The binder covers a patch of nonpolar side chains, edged with charged ones, on the AlpA family phage regulatory protein from Nitrobacteraceae. It is an 81-residue minibinder that meets this surface with two helices.

Target sequence, possibly a single domain of the protein: MHPKPSDALVRIQKIIGPNGLIPISRSAFYQGIRDGIYPKPIRLGKRTSVWRVSELLRVIEGGHGK

Starting binder: SDLARELRQRRLRRTMLRAIRQLKKLLRSGEAEEDSEDVRELLAIAKVAIEVFRKRYGDGRASPEFERAFRELEELVKLFQ

Modelled complex:
């Protein structure tokens, strides 16, 4: 089975910063994870965290007010 | 409510516009042909946004502005394949 676009994963570099999906600071993003606003990371190996794009887009649609 | 629906569309349209800008930059710089994680991730974001549009905002449910962004993004993604 080929992975579908809805299964796509991205690293933090595509999430935060002025050109990211959620253009906020790294510290604000991680605080949002602790607060339940943003999805928790998926660990890939020892040092790599990724997030599912579909989950991030749902958060964006909701204005982070979940 | 109609306002909540409008705001959701505005937020996703903005995400699409950012992706469009970044894909155009890659095309202008010649980096579109690179087999890099950065290009793959950006295309993945674009393709998921397109999928979301088709599932939730198709069949006349999108504002004209959102639909134009969707169509532009669709055309840009084709240039990377």
């Amino acid at each position: 089975m080929h992975p579908k676009p809805s299964d796509a994963l991205v690293r933090i570099q595509k999430i935060i910063g002025p050109n990211g999906l959620i253009p906020i600071s790294r510290s604000a993003f991680y605080q949002g994870i602790r607060d339940g606003i943003y999805p928790k990371p998926i660990r890939l190996g020892k040092r790599t965290s990724v997030w599912r794009v579909s989950e991030l887009l749902r958060v964006i649609e909701g204005g982070h007010g979940k | 409510s109609d306002l909540a629906r409008e705001l959701r569309q505005r937020r996703l349209r903005r995400t699409m516009l950012r992706a469009i800008r970044q894909l155009k930059k890659l095309l202008r710089s010649g980096e579109a042909e690179e087999d890099s994680e950065d290009v793959r991730e950006l295309l993945a974001i674009a393709k998921v946004a397109i999928e979301v549009f088709r599932k939730r905002y198709g069949d006349g449910r999108a504002s004209p502005e959102f639909e134009r962004a969707f169509r532009e993004l669709e055309e840009l993604v084709k240039l990377f394949q």

Binder helix 2 lies across target Val10, Leu21, Val53 and Leu57, between target Arg11 and Lys14 at one edge and Glu61 at another. Helix 1 reaches target Asn19, Pro23, Ile60 and Glu61. Every structure here is modeled, and every verdict on binding is computed rather than measured. Each trial makes substitutions in the current lead, initially the starting binder, and is compared with it.

In trial 1, what do R8K and E37W do? Binder Arg8 rests against target Glu61, and binder Glu37 against target Arg11.

Prediction: A large predicted loss, with no reliable placement of the binder. Tryptophan may suit the positive edge poorly, but either substitution could be responsible.

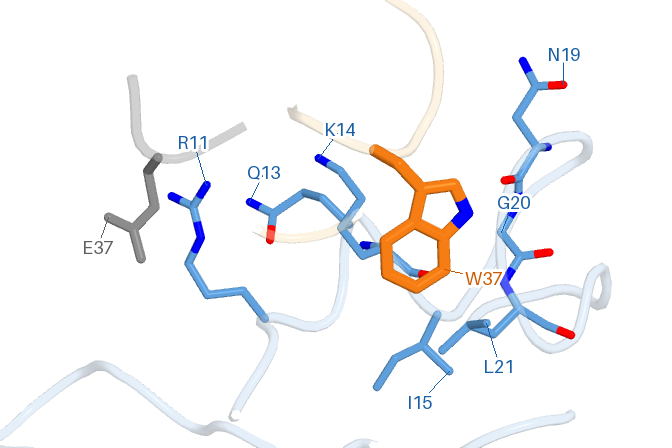
E37W overlaid on the earlier pose, with the old side chain gray, the new one orange and target residues, including Arg11 and Lys14, blue. Here and below, any dashes link polar atoms that lie close in one sampled model; the text counts only contacts that most of the models share.

How does trial 2 fare with E37D and V52R? Binder Glu37 touches target Arg11, while binder Val52 only grazes target Leu57 and Glu61.

Prediction: The pair is predicted to stabilize the complex and enters the current lead. Asp37 forms a salt bridge with target Arg11. Arg52 lies along target Leu57 and Arg58 and bridges to Glu61. Either charge pair may help, although binder Glu41 loses its bridge to target Lys14.

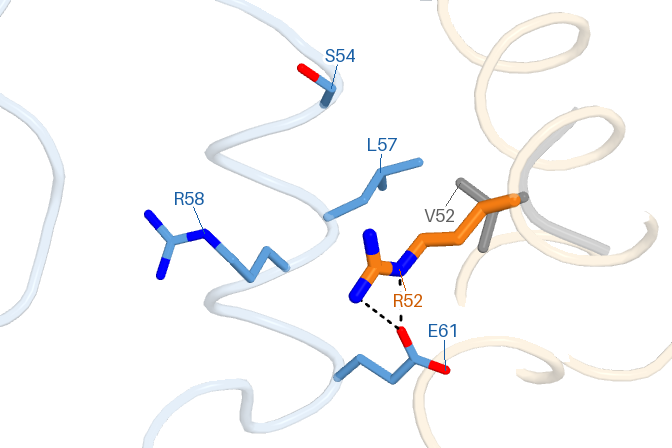
V52R with target Leu57, Arg58 and Glu61.

What follows from R18Y and R40N in trial 3? Binder Arg18 leans on target Pro23, and binder Arg40 skims target Leu9.

Prediction: This is expected to be a much weaker binder. Tyr18 trades target Pro23 for Gly20, Leu21 and a hydrogen bond to the Asn19 backbone, while Asn40 has no lasting contact. Binder Gln22 loses its own bond to that backbone, so tyrosine may disturb the fit along this loop.

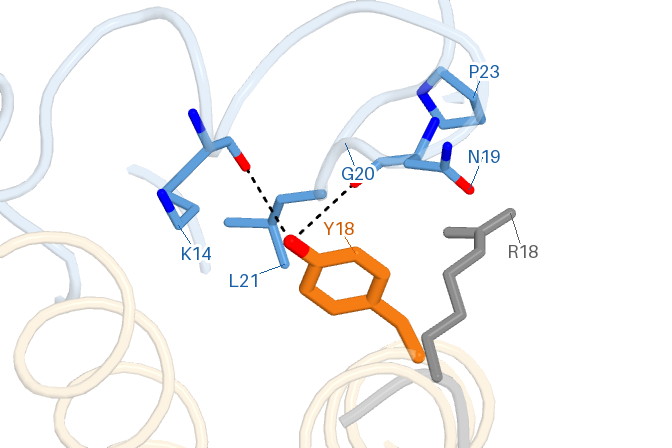
R18Y with target Asn19, Gly20, Leu21 and Pro23.

Trial 4 combines R8A and A49I. What happens when binder Arg8, touching target Glu61, shrinks, and binder Ala49, scarcely reaching target Leu57, grows?

Prediction: A predicted gain, and both substitutions are carried forward. Ala8 still touches target Glu61, and Ile49 now sits against target Leu57. Filling space beside that nonpolar side chain is a plausible reason, though neither substitution is tested alone.

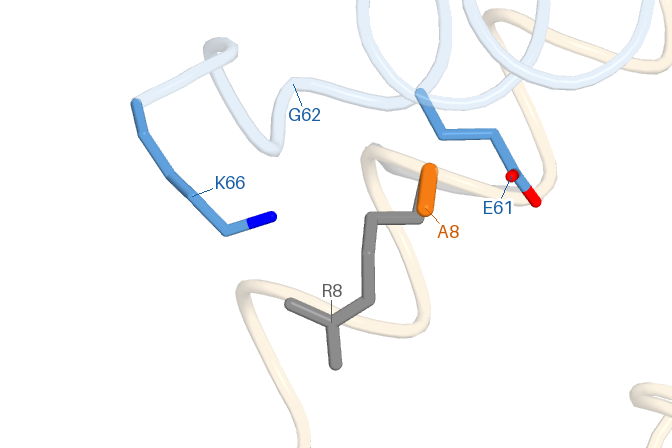
R8A with target Glu61, Gly62 and Lys66.

What about A8L and I45L in trial 5? Binder Ala8 meets target Glu61, and binder Ile45 nestles among target Val10, Lys14, Leu21 and Val53.

Prediction: Modeled binding is essentially unchanged, so the current lead stays. Leu8 keeps target Glu61, and Leu45 keeps all but target Lys14. New hydrogen bonds from helix 1 to the target backbone may offset that lost contact.

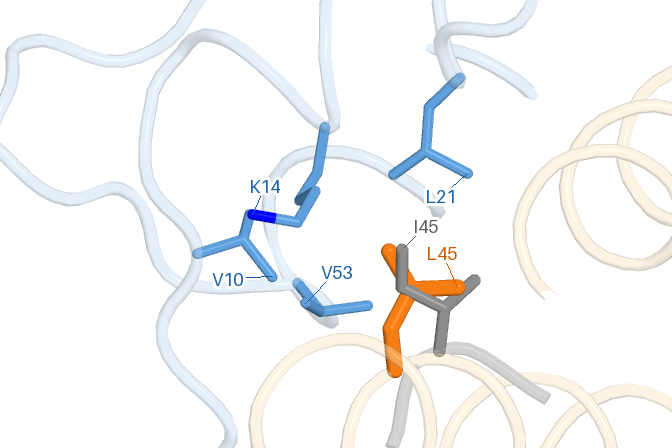
I45L with target Val10, Lys14, Leu21 and Val53.

How do D38E and R52K affect the complex in trial 6? Binder Asp38 pairs with target Lys14, while binder Arg52 pairs with target Glu61 and touches Leu57 and Arg58.

Prediction: They are predicted to destabilize it. Both salt bridges survive, but Lys52 misses target Arg58, and binder Ile45 loses target Val53. Side-chain shape appears to matter as well as charge.

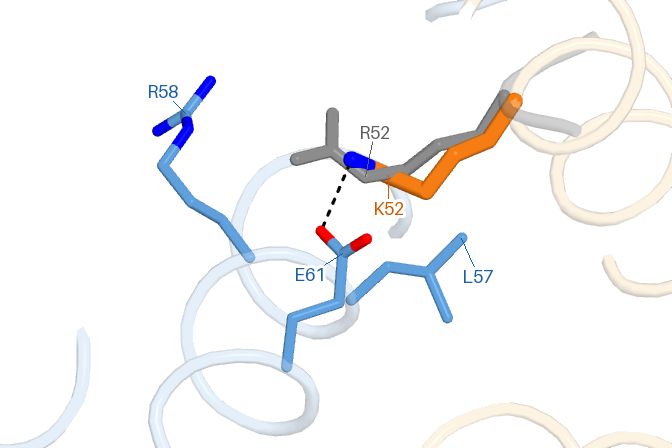
R52K with target Leu57, Arg58 and Glu61.

What comes of I45Y and E51W in trial 7? Binder Ile45 occupies the nonpolar patch, and binder Glu51 touches target Pro5 and hydrogen-bonds to the Ser6 backbone.

Prediction: The predicted loss is large, and the bound arrangement is uncertain. Tyrosine may be too bulky or polar for the patch, though the tryptophan could also contribute.

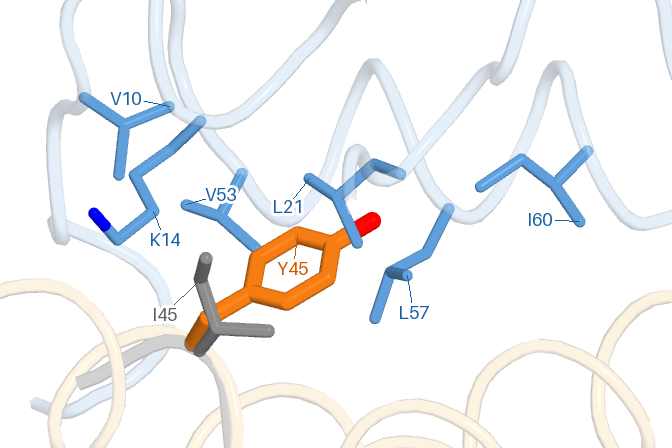
I45Y overlaid on the earlier pose, with target Val10, Leu21, Val53 and Leu57.

Where do E41R and R52K take the design in trial 8? Binder Glu41 lies against target Val10 and Lys14, and binder Arg52 spans target Leu57, Arg58 and Glu61.

Prediction: A far weaker binder is expected, with no dependable model of its contacts. Arg41 would bring positive charge near target Arg11 and Lys14, so repulsion is plausible, alongside any cost of Lys52.

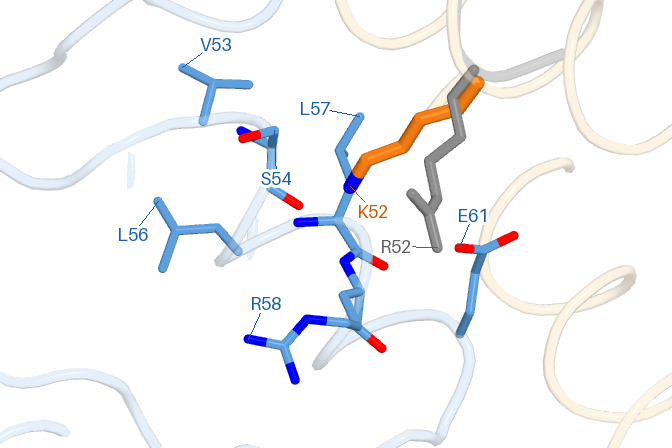
R52K overlaid on the earlier pose, with target Leu57, Arg58 and Glu61.

What do A44L and I45L bring to trial 9? Binder Ala44 brushes target Ala8, and binder Ile45 contacts target Val10, Lys14, Leu21 and Val53.

Prediction: A predicted loss. Leu44 gains no real contact, Leu45 misses target Leu21, and binder Val48 loses target Leu57. Since I45L also appears in the neutral trial 5, its effect may depend on the accompanying substitution, or Leu44 may carry the cost.

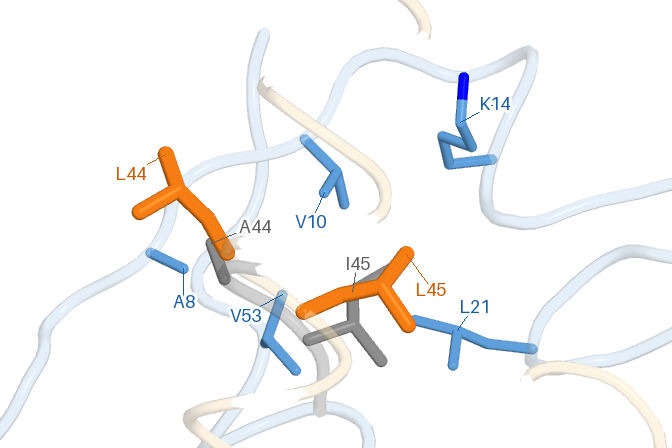
A44L and I45L with target Ala8, Val10, Leu21 and Val53.

In trial 10, what is the effect of A8K and R52N? Binder Ala8 and Arg52 both touch target Glu61, the arginine through a salt bridge.

Prediction: The pair is predicted to destabilize the complex severely. Lys8 still touches target Glu61, but Asn52 merely grazes target Leu57. Short, neutral asparagine probably cannot replace arginine's reach and charge.

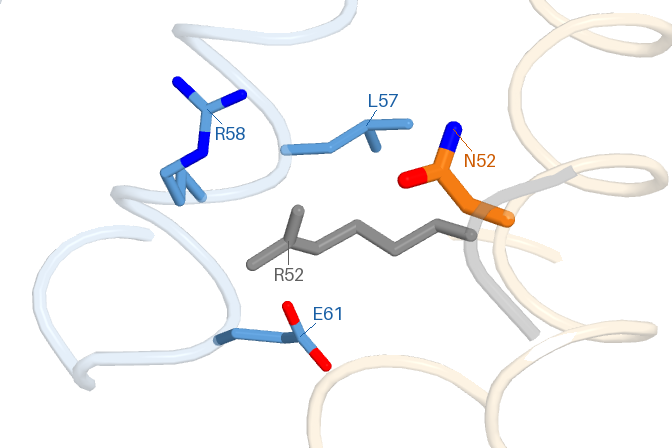
R52N with target Leu57, Arg58 and Glu61.

How do R21N and E41F fare in trial 11? Binder Arg21 just reaches target Asn19, and binder Glu41 contacts target Val10 and Lys14.

Prediction: They give a large predicted loss. Asn21 has no consistent partner, Phe41 retains only target Lys14, and binder Ile45 loses target Lys14 and Leu21. The ring may unsettle nearby packing while removing a complementary charge.

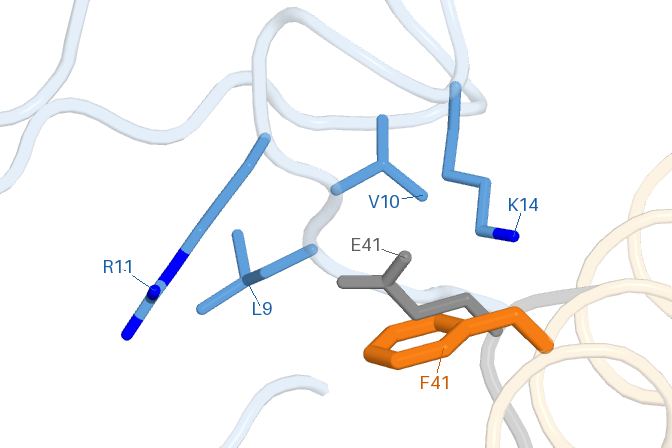
E41F with target Val10, Arg11 and Lys14.

What happens with R11Y and E41P in trial 12? Binder Arg11 touches target Ile60 and hydrogen-bonds to the Glu61 backbone, while binder Glu41 meets target Val10 and Lys14.

Prediction: The variant is expected to be a much weaker binder and cannot be placed with confidence. Proline may distort helix 2, and tyrosine may fail to reproduce arginine's hydrogen bond.

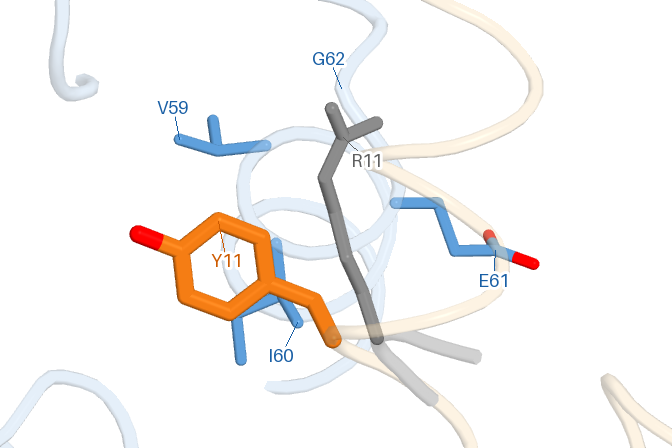
R11Y overlaid on the earlier pose, with target Ile60 and Glu61.

What do Q22N and D38S change in trial 13? Binder Gln22 hydrogen-bonds to the backbone of target Asn19, and binder Asp38 forms a salt bridge with target Lys14.

Prediction: This is expected to be a stronger binder, and it becomes the current lead. Asn22 keeps the backbone bond, Ser38 hydrogen-bonds to target Lys14, and binder Leu42 now touches that lysine too. The smaller side chains may allow a closer fit, but their contributions cannot be separated.

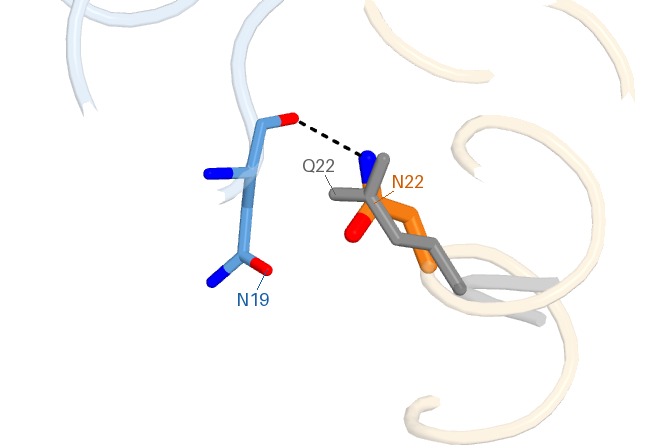
Q22N with target Asn19.

How does trial 14 turn out with E41S and I49V? Binder Glu41 now bridges to target Arg11 and Lys14 and bonds to that arginine's backbone. Binder Ile49 rests on target Leu57.

Prediction: A large predicted loss, without a trustworthy bound structure. Serine cannot form those salt bridges and valine offers less nonpolar surface, so both may contribute.

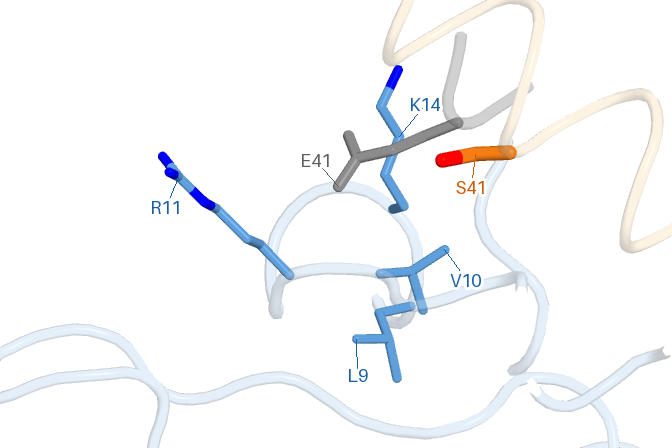
E41S with target Val10, Arg11 and Lys14.

What results from K25R and L42V in trial 15? Binder Lys25 lightly touches target Asn19, and binder Leu42 leans on target Lys14.

Prediction: Together they are predicted to destabilize the complex greatly. Arg25 gains a hydrogen bond to target Asn19 and Val42 keeps target Lys14, so local contacts do not explain it. Binder Ala8 and Arg11 lose contacts around target Ile60 and Glu61, suggesting that helix 1 shifts.

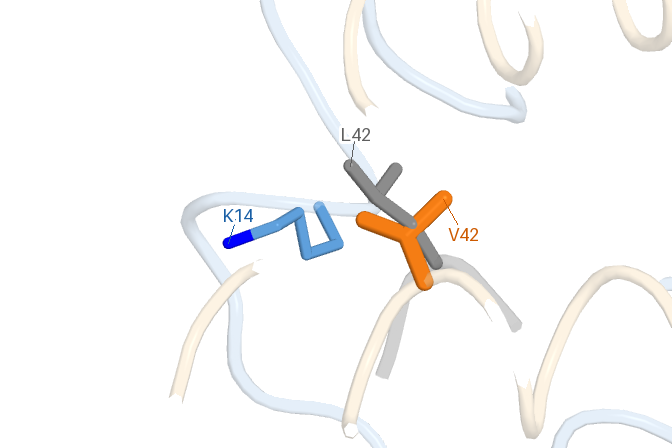
L42V with target Lys14.

And S38D with Y57R in trial 16? Binder Ser38 hydrogen-bonds to target Lys14, and binder Tyr57 to target Glu61.

Prediction: A weaker binder is expected. Asp38 regains its salt bridge, but Arg57 finds no stable partner, and binder Ala8 and Arg11 lose packing against target Glu61. Losing tyrosine's hydrogen bond may loosen this edge.

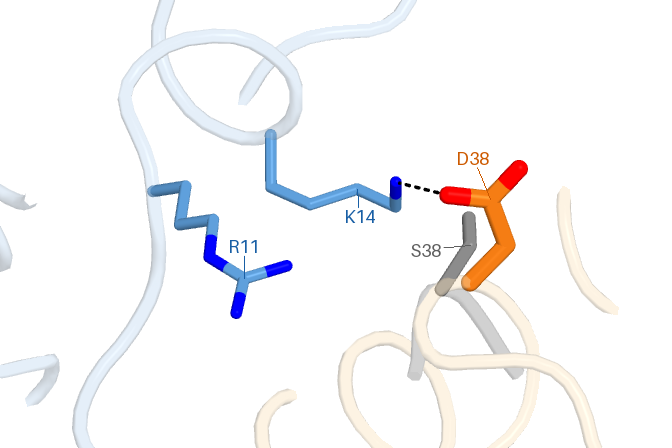
S38D with target Arg11 and Lys14.

What do T15A and K47Q do in trial 17? Binder Thr15 skims target Leu21, Leu57 and Ile60, while binder Lys47 has no persistent contact.

Prediction: There is no clear predicted change, and neither substitution is kept. Ala15 remains at the margin, Gln47 touches target Pro5, and binder Leu12 reaches target Leu57. These contacts may simply contribute little.

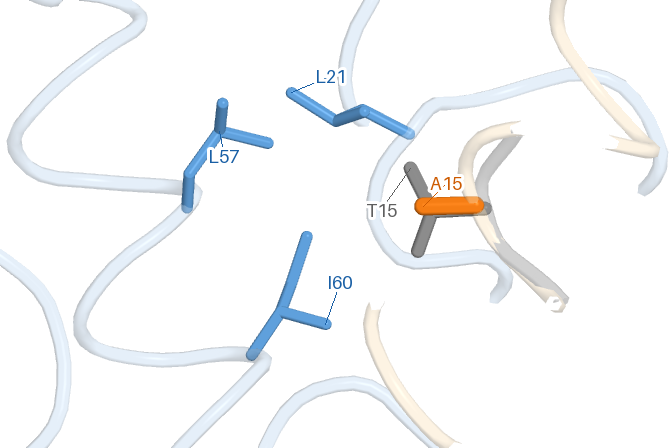
T15A with target Leu21, Leu57 and Ile60.

How does the complex respond to R18N and Y57A in trial 18? Binder Arg18 lies on target Pro23, and binder Tyr57 hydrogen-bonds to target Glu61.

Prediction: The predicted loss is large. Asn18 only brushes target Pro18 and Gly20, Ala57 holds no contact, and binder Arg52 loses packing against target Glu61. Both replacements are probably too short to reach the former partners.

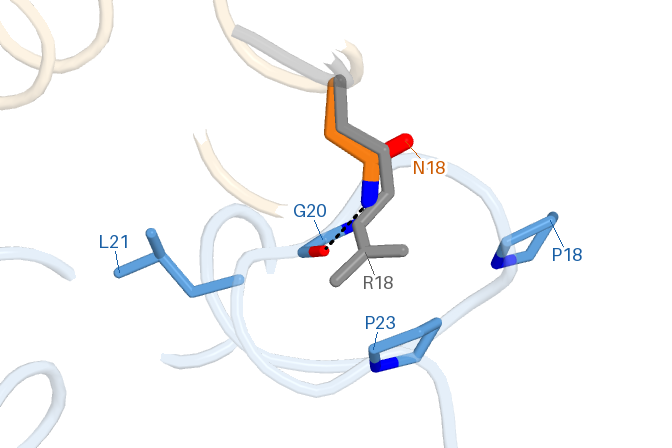
R18N with target Pro18, Gly20 and Pro23.

Which design comes out best? It carries E37D, V52R, R8A, A49I, Q22N and D38S, has a confidently modeled interface, and is expected to be a far stronger binder than the start.

Final binder: SDLARELAQRRLRRTMLRAIRNLKKLLRSGEAEEDSDSVRELLAIAKVIIERFRKRYGDGRASPEFERAFRELEELVKLFQ

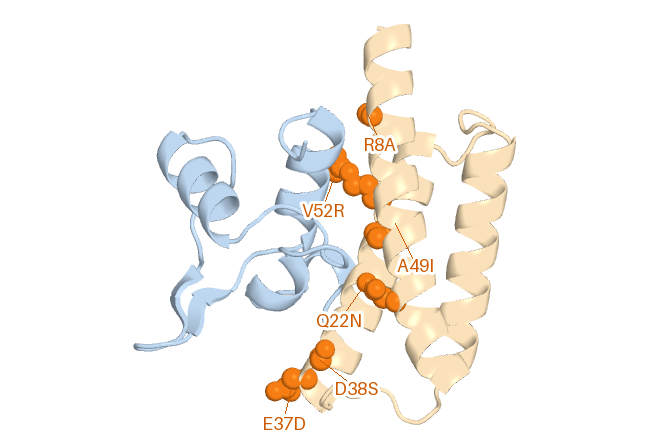
The final complex, with the target pale blue, the binder pale orange and side chains that differ from the start as orange spheres.

What does this target want from a binder? The predictions favor medium-sized aliphatic side chains at the center, with binder Ile45, Val48 and Ile49 covering target Val10, Leu21, Val53 and Leu57. At the positive edge, they favor binder Glu41 pairing with target Arg11 and Lys14, beside a small polar Ser38 and a nonpolar Leu42. Around target Glu61, they favor long hydrogen-bond donors: binder Arg11, Arg52 and Tyr57, joined by the untested Arg56. Binder Arg18 and Asn22 hold the target loop at Pro23 and Asn19.

The predictions disfavor designs that replace binder Glu41, put an aromatic ring at 37 or 45, or give up Arg18, Arg52 or Tyr57, and preserving charge alone is no safeguard. Because substitutions come in pairs throughout, each preference at a single position remains an inference.